The target was a bacterial BFN domain-containing protein. Its binding site combined a largely nonpolar strand, a neighbouring helix and an acid-rich helix near the C-terminus.

Target sequence: MIPVLIAGLAVDTRSQPVVILKPLDDEVGRGRILPIWIGGLEAAAIVAGLNEVSPPRPLTLDLMRDVIQSLDAEVERIEVTRLEEGTFFAEITLDTPGGERVLDARPSDAIGLSLRTGTTIWVAEEVLDRAGIVMEQDVDEEAEVAAFSEFLEHVDPEDFQG

Starting nanobody: QVQLVESGGGSVQPGGSLRLSCVVSGYTLGIVAMGWFRQVPGKGLEWVSGIIRFIDYTYYADSVKGRFTISQDNAKNTVYLQMNSLKPEDTAMYYCAAPFVLRRPDGPYDYWGKGTQVTVSS

Co-folded model of the target and the binder:
């Protein structure tokens, strides 16, 4: 399992949202990023989680965090565990009074929840090996942008669903 | 090459209104977000407003909330800033901008227009 951060949100040539995960440790990451295609509502939830100015009412994932806390539980781990037939799978591990609970989740929802709880996101090495995209790690940001743009122009989003 | 072109600036009395436009062209990818920034002479660049284009999610700096409204027309690849109840303090050069990857709603942004001047005076 490799710890990652949310590098940001982009769109492809059809304006479909893509969340980008990047390994925290550059040596372990070997210049790779993990792009995950997500839905528009899930992207909105991630944007809201990135925004320091909160909306006046709790959104669904804010409410989910509040429900977890109201039951005296905590989000212990968030893991992107496997890729099967172009779909990424995630697990949310709760520490509850009744013991550990593991929930199946879409990566999009799990990522959105992580922004509300401050929980570190982990990615299985197999997932990063199979779906990770090598990006150059030079200081030239224009070259990095051009390379990722080229990838987005030719990728099949059906292979990267989350 | 992505190009952003602002228009709609001008002179107006306090309490007046202006609508700025920003037309986006020359891109091969969708643009995830657009923002408006302004620069008052002698001061740094200030973020004003932003929109997440694929979901029409809007957000504003505290200094303009309730007075400014950002919107878009995706068919025309255009983002608007409706500025109402203008004050002398709003006098600035206004720029539209877009990120390649959105990390934070208030920046940093990668693509910039040349700006349009807004002047609010008696």
């Amino acid at each position: 399992m490799i710890p990652v951060l949310i590098a940001g949100l982009a769109v492809d040539t059809r304006s479909q949202p893509v969340v980008i995960l990047k390994p925290l440790d550059d040596e372990v990451g070997r210049g790779r990023i993990l792009p995950i295609w997500i839905g528009g509502l899930e992207a909105a939830a991630i944007v809201a989680g990135l925004n320091e100015v909160s909306p006046p009412r709790p959104l669904t994932l804010d409410l989910m965090r509040d429900v977890i806390q109201s039951l005296d539980a905590e989000v212990e781990r968030i893991e992107v565990t496997r890729l099967e037939e172009g779909t990424f799978f995630a697990e949310i591990t709760l520490d509850t009074p009744g013991g550990e609970r593991v929930l199946d989740a879409r990566p999009s929802d799990a990522i959105g929840l992580s922004l509300r709880t401050g929980t570190t996101i982990w990615v299985a090495e197999e997932v990063l090996d199979r779906a990770g995209i090598v990006m150059e790690q030079d200081v030239d940001e224009e070259a990095e942008v051009a390379a990722f743009s080229e990838f987005l122009e030719h990728v099949d989003p059906e292979d990267f669903q989350g | 090459q992505v190009q952003l072109v602002e228009s709609g600036g001008g002179s107006v009395q306090p309490g007046g209104s202006l609508r700025l436009s920003c037309v986006v062209s020359g891109y091969t990818l969708g643009i995830v977000a657009m923002g408006w920034f302004r620069q008052v002479p002698g001061k740094g660049l200030e973020w004003v407003s932003g929109i997440i284009r694929f979901i029409d999610y809007t957000y504003y700096a505290d200094s303009v909330k309730g007075r400014f409204t950002i919107s878009q027309d995706n068919a025309k690849n255009t983002v608007y800033l409706q500025m109402n109840s203008l004050k002398p303090e709003d006098t600035a050069m206004y720029y539209c901008a877009a990120p390649f990857v959105l990390r934070r709603p208030d920046g940093p942004y990668d693509y910039w227009g040349k700006g349009t001047q807004v002047t609010v005076s008696s």

Residues are numbered sequentially along each chain, not by an antibody scheme. All structures and shifts in binding came from computation, not experiment. Each variant was built on, and compared with, the best design so far, called the incumbent.

## Variant 1: Leu102→Trp

The first change was Leu102→Trp in the binder's CDR3, where leucine made a backbone-to-backbone hydrogen bond with the target's Leu9. The modelled interaction got stronger, and this variant became the incumbent. Tryptophan kept the bond and lay against target residues Leu9, Val47, Leu50 and Asn51. Its broad ring probably covered nonpolar surface that leucine had left open.

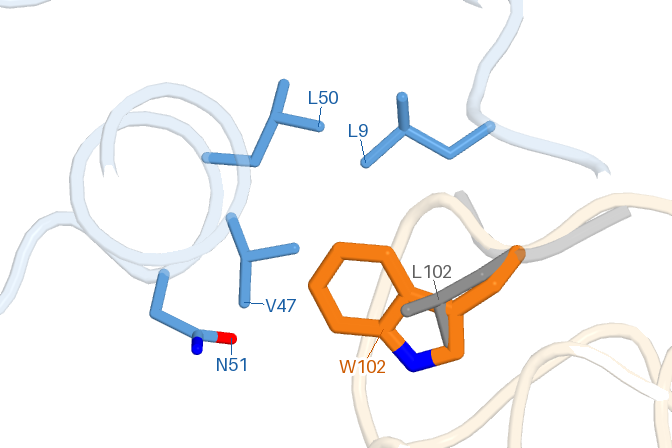
Leu102→Trp, with the old side chain gray, the new one orange and the target's Leu9, Val47, Leu50 and Asn51 blue. Here and below, any dashes link polar atoms that lie close in one sampled model; a bond that most other predictions lack is treated as absent in the text.

## Variant 2: Thr28→Tyr

In CDR1, Thr28→Tyr replaced a residue hydrogen-bonded to the target's Glu153. The change was predicted to be harmless but brought no gain, so the incumbent stayed. Tyrosine lost the bond and only grazed the target's Thr13 and Ser15, suggesting that the bond had mattered little.

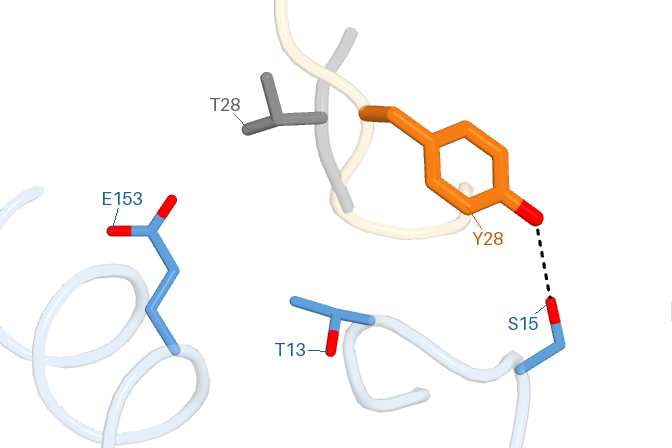
Thr28→Tyr with target residues Thr13, Ser15 and Glu153.

## Variant 3: Arg103→Lys

The binder's Arg103 hydrogen-bonded to the backbone of the target's Ile6 and rested on Ala7 and Gly8. With Arg103→Lys, the modelled interface was essentially unchanged, and the incumbent remained. Lysine preserved the bond and leaned on the target's Leu50 instead, so one long, positive side chain apparently served as well as the other.

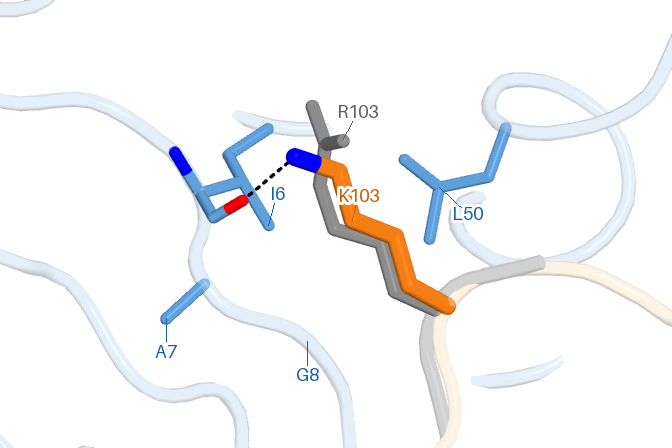
Arg103→Lys with target residues Ile6, Ala7, Gly8 and Leu50.

## Variant 4: Thr28→Tyr and Arg103→Tyr

This variant combined Thr28→Tyr, at the partner of the target's Glu153, with Arg103→Tyr, at the residue touching Ile6, Ala7 and Gly8. The modelled interface deteriorated sharply, and both were dropped. Tyr28 found no lasting contact, while Tyr103 made a backbone bond with the target's Leu9 and a hydrogen bond to Asn51. Since Tyr28 alone had been tolerated, Tyr103 or the combination was probably responsible, though the new contacts did not show why.

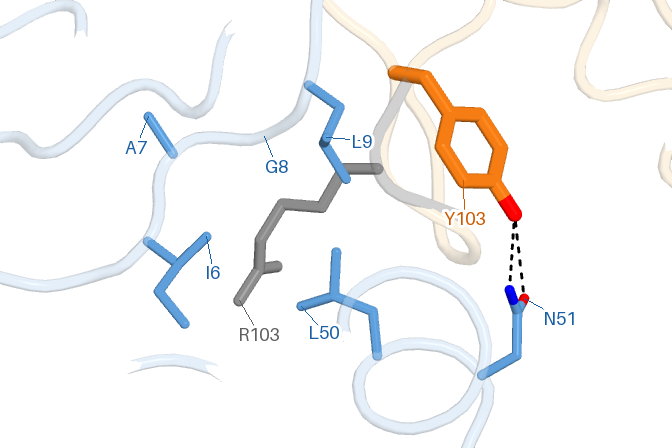
Arg103→Tyr with target residues Ile6, Ala7, Gly8, Leu9, Leu50 and Asn51.

## Variant 5: Val101→Arg

Val101→Arg altered a CDR3 residue nestled against the target's Gly8 and Ile20. It was predicted to be very harmful and was not kept. The model could no longer place the binder reliably. In this pose, a long, charged side chain probably did not suit the snug, nonpolar spot.

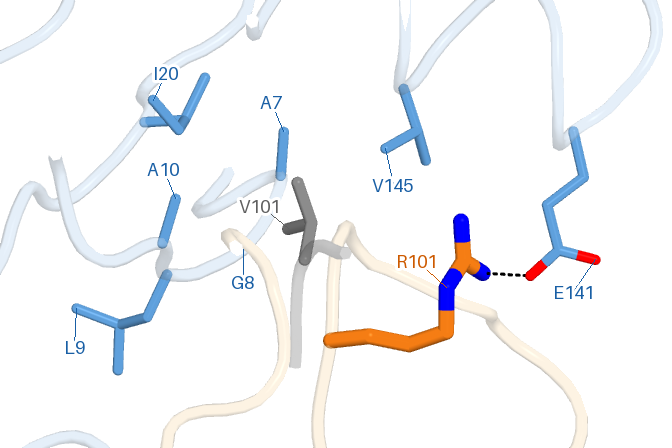
Val101→Arg with target residues including Gly8, Leu9 and Ile20.

## Variant 6: Thr28→Tyr and Val101→Arg

Here Thr28→Tyr accompanied Val101→Arg, removing the binder side chains that met the target's Glu153 and its Gly8 and Ile20, respectively. The modelled interaction got much weaker, leaving the incumbent in place. No dependable pose emerged. Arg101 alone had done the same, and Tyr28 evidently offered no rescue.

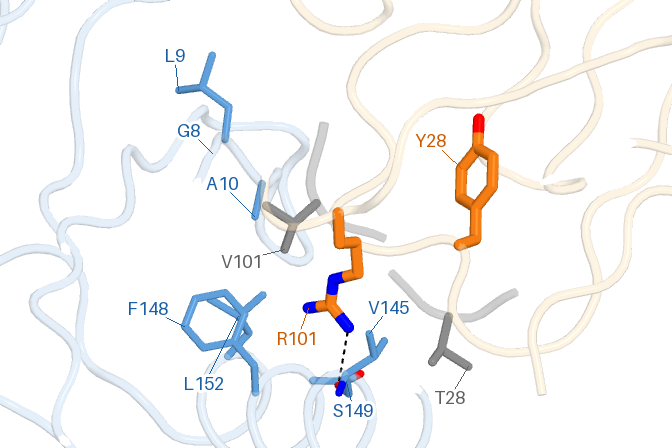
Val101→Arg and Thr28→Tyr with target residues including Gly8, Leu9, Phe148 and Leu152.

## Variant 7: Phe100→Arg and Arg103→Tyr

Phe100→Arg was paired with Arg103→Tyr. The binder's phenylalanine had lain on Val145, Phe148 and Ser149 of the target's C-terminal helix, and its Arg103 on Ile6, Ala7 and Gly8. The modelled interface improved, and both changes entered the incumbent.

Arg100 formed salt bridges with the target's Glu141 and Glu144 while still touching Val145. Tyr103 again bonded to the Leu9 backbone and Asn51. The pose also shifted: the binder's Trp102 gained a hydrogen bond to the target's Ala7 backbone, and Val101 left Gly8. Charge pairing with the acidic helix plausibly helped, but neither change was tested alone.

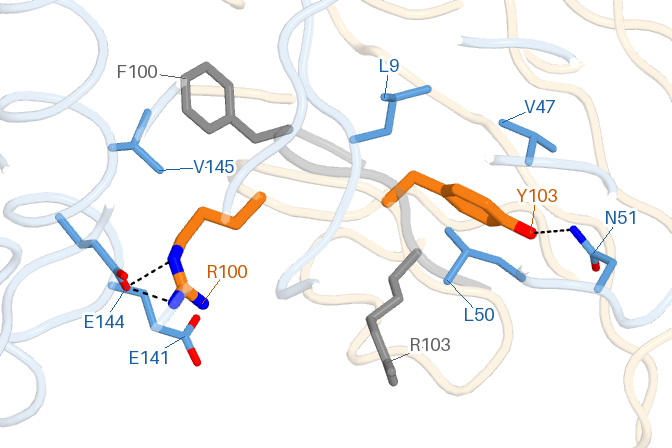
Phe100→Arg and Arg103→Tyr with target residues including Leu9, Asn51, Glu141, Glu144 and Val145.

## Variant 8: Tyr57→Phe and Arg104→Tyr

Tyr57→Phe changed a CDR2 residue lying on the target's Val47 and Ala48, while Arg104→Tyr changed one that bonded to the Ile6 backbone and touched Ala7. Together they were predicted to be harmful, and neither was retained. Phe57 kept the same partners, whereas Tyr104 traded the strand for the target's Leu50. Losing the Ile6 bond was the likelier cost, although the two changes were not separated.

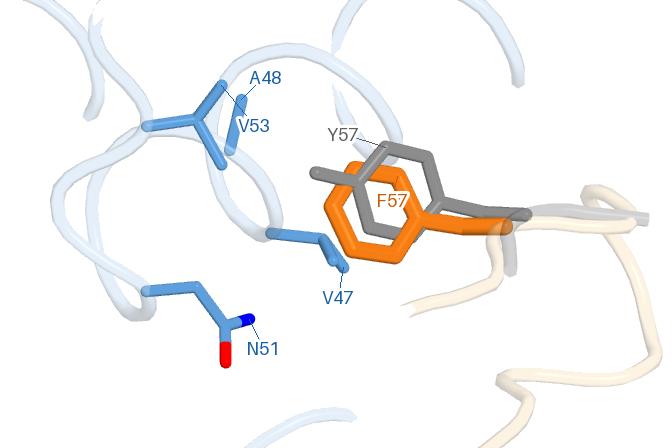
Tyr57→Phe with target residues Val47, Ala48, Asn51 and Val53.

## Variant 9: Val101→Arg

Val101→Arg was tried on the current incumbent, where the valine touched the target's Val145 and Phe148. The modelled interaction got stronger, and the change was carried forward. Arginine kept those contacts, formed salt bridges with the target's Glu136 and Glu144, and hydrogen-bonded to the Met135 backbone.

The contrast with variant 5 probably reflected the shifted pose. Position 101 now faced the acidic helix, where arginine's stem could cover nonpolar surface while its tip reached carboxylates.

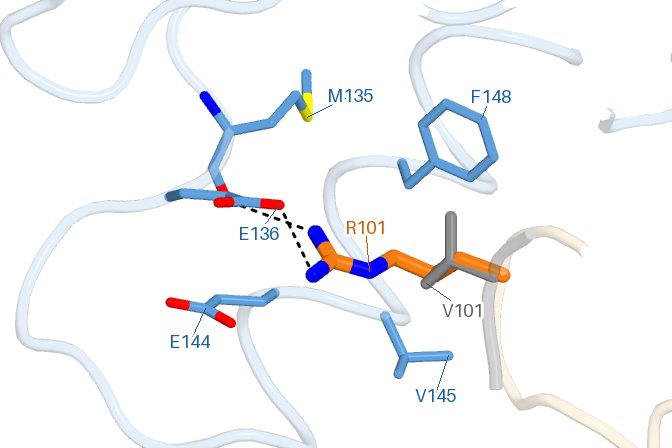
Val101→Arg with target residues Met135, Glu136, Glu144, Val145 and Phe148.

## Variant 10: Gly30→Gln and Asp106→Thr

Gly30→Gln in CDR1 came with Asp106→Thr in CDR3. The glycine only brushed the target's Val11, and the aspartate had no regular partner. The modelled interaction held about level, so the incumbent stood. Gln30 reached the target's Thr13 and Thr106 stayed unengaged, suggesting that both were peripheral.

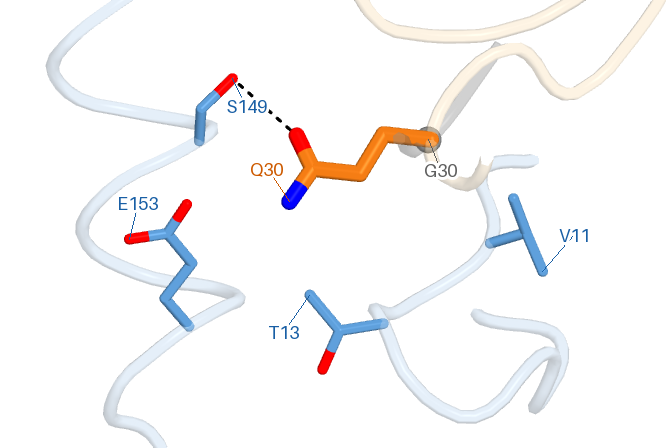
Gly30→Gln with target residues Val11, Thr13, Ser149 and Glu153.

## Variant 11: Tyr103→Ile

The binder's Tyr103 bonded to the target's Leu9 backbone and Asn51 and rested on Val47. After Tyr103→Ile, the modelled interface deteriorated severely, and tyrosine was retained. The binder had no trustworthy placement. Isoleucine lacks both the ring and the hydroxyl, and probably could not span the space between strand and helix.

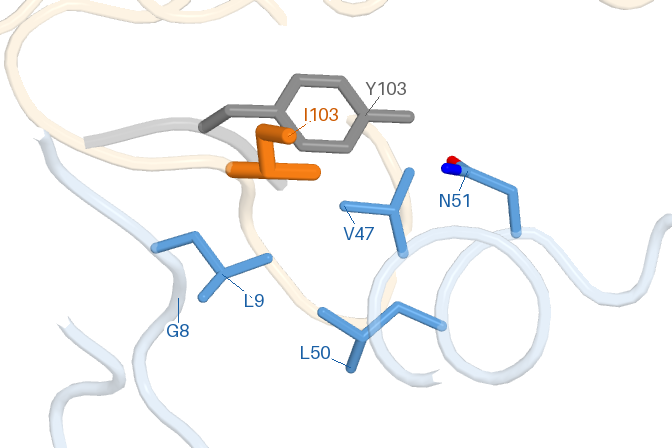
Tyr103→Ile with target residues Gly8, Leu9, Val47, Leu50 and Asn51.

## Variant 12: Gly30→Gln

Gly30→Gln was next made alone, at the binder position that skimmed the target's Val11. It was predicted to be harmless, without displacing the incumbent. Glutamine made only glancing contact with the target's Val11 and Thr13, apparently too little to matter.

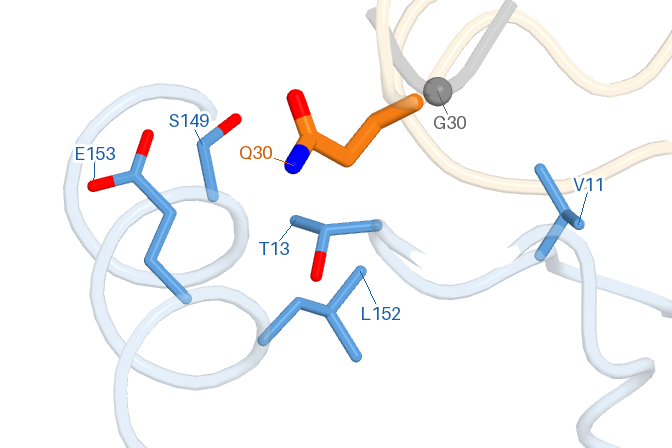
Gly30→Gln with target residues including Val11 and Thr13.

## Variant 13: Pro105→Ser and Asp106→Thr

Pro105→Ser replaced a binder residue seated on the target's Leu50 and Asn51, and Asp106→Thr replaced its unengaged neighbour. The modelled interaction became far weaker, and the pair was discarded. The pose was left uncertain. Because Thr106 had been tolerated in variant 10, the likelier cause was losing proline, which both touched the helix and restrained the loop.

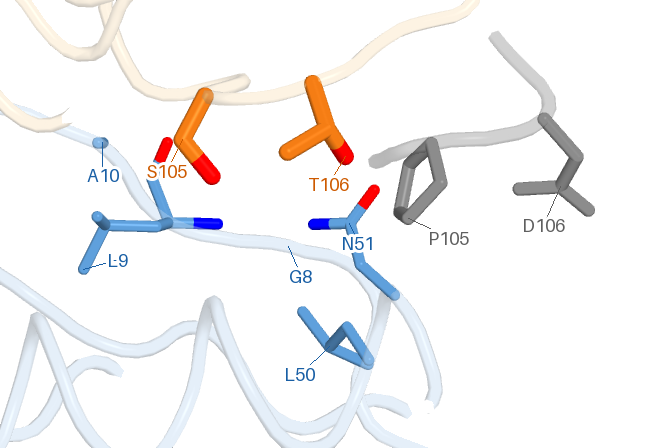
Pro105→Ser and Asp106→Thr, laid onto the incumbent's pose, with target residues including Leu50 and Asn51.

## Variant 14: Thr28→Tyr and Gly107→Ser

Thr28→Tyr and Gly107→Ser altered two binder residues that had no persistent target contact in this incumbent. The combination was predicted to be very harmful and was set aside. Neither new residue engaged the target. Elsewhere, the binder's Arg101 gained a salt bridge to Glu141 but left Phe148, Tyr57 lost Ala48, and Tyr59 lost Asn51. Glycine may have allowed a loop shape that serine resisted, but the contacts did not settle the cause.

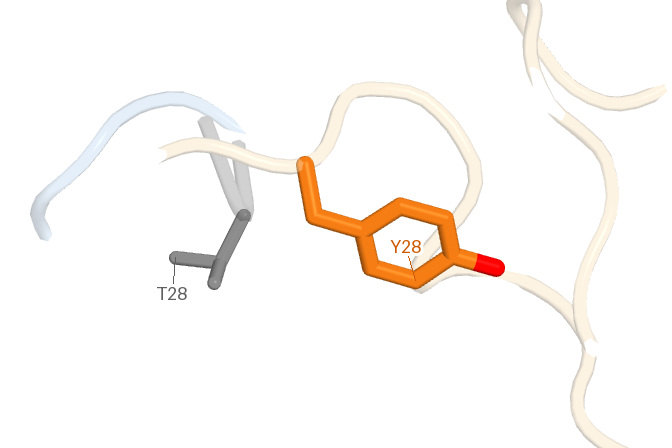
Thr28→Tyr, with the old binder laid onto the new pose and no target residue close enough to draw.

## Variant 15: Pro105→Val

Pro105→Val put another small nonpolar residue where the binder met the target's Leu50 and Asn51. The modelled interface deteriorated greatly, so proline stayed. No reliable pose was found. Taken with the serine variant, this suggested that proline's ring and backbone constraint mattered more than hydrophobicity alone.

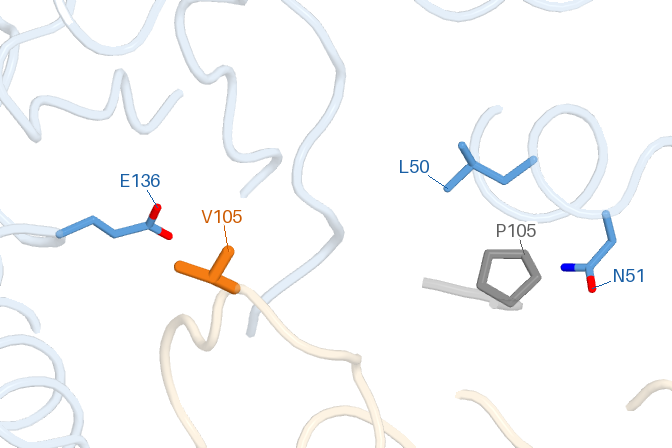
Pro105→Val, laid onto the incumbent's pose, with target residues Leu50, Asn51 and Glu136.

## Variant 16: Tyr103→Arg

Tyr103→Arg restored the binder's original residue at the position touching the target's Leu9, Val47 and Asn51. The modelled interaction got much weaker, and the incumbent was kept. The binder could not be positioned with confidence. Arginine had served in the earlier pose, so the need for tyrosine probably arose with the rebuilt loop and its arginines at 100 and 101.

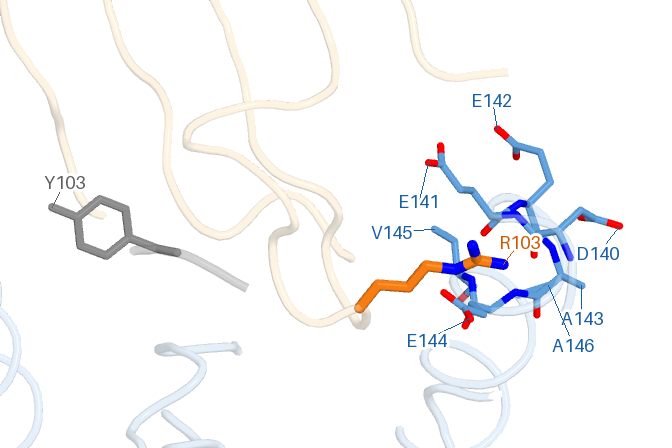
Tyr103→Arg, laid onto the incumbent's pose, with target residues Asp140 through Ala146.

## What the predictions favored

The best design was variant 9, carrying Phe100→Arg, Val101→Arg, Leu102→Trp and Arg103→Tyr. Its modelled interface was confidently placed and far better than the starting one.

Final nanobody: QVQLVESGGGSVQPGGSLRLSCVVSGYTLGIVAMGWFRQVPGKGLEWVSGIIRFIDYTYYADSVKGRFTISQDNAKNTVYLQMNSLKPEDTAMYYCAAPRRWYRPDGPYDYWGKGTQVTVSS

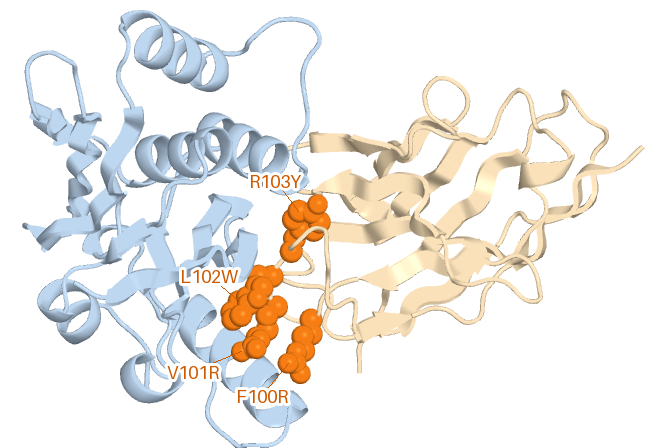
The final complex, with the target pale blue, the binder pale orange and the changed side chains as orange spheres.

The predictions favored an interface carried by binder positions 100 to 105. Arginines at 100 and 101 met the target's Glu136, Glu141 and Glu144. A large aromatic suited 102, where tryptophan finally covered the target's Ala7 to Ala10, Ile20, Ile33 and Phe148. Tyrosine at 103 linked the strand to Asn51, Arg104 held the Ile6 backbone, and Pro105 sat on Leu50 and Asn51. In CDR2, nonpolar and aromatic side chains at 52, 55, 57 and 59 lined that same target helix.

The predictions argued against replacing the binder's Tyr103 or Pro105 in this loop and, less certainly, Arg104 or Gly107. Larger residues at 28 and 30 offered no gain. Positive charge at 101 was favored when that position faced the acidic helix, and was best avoided when it faced the target's Gly8 and Ile20.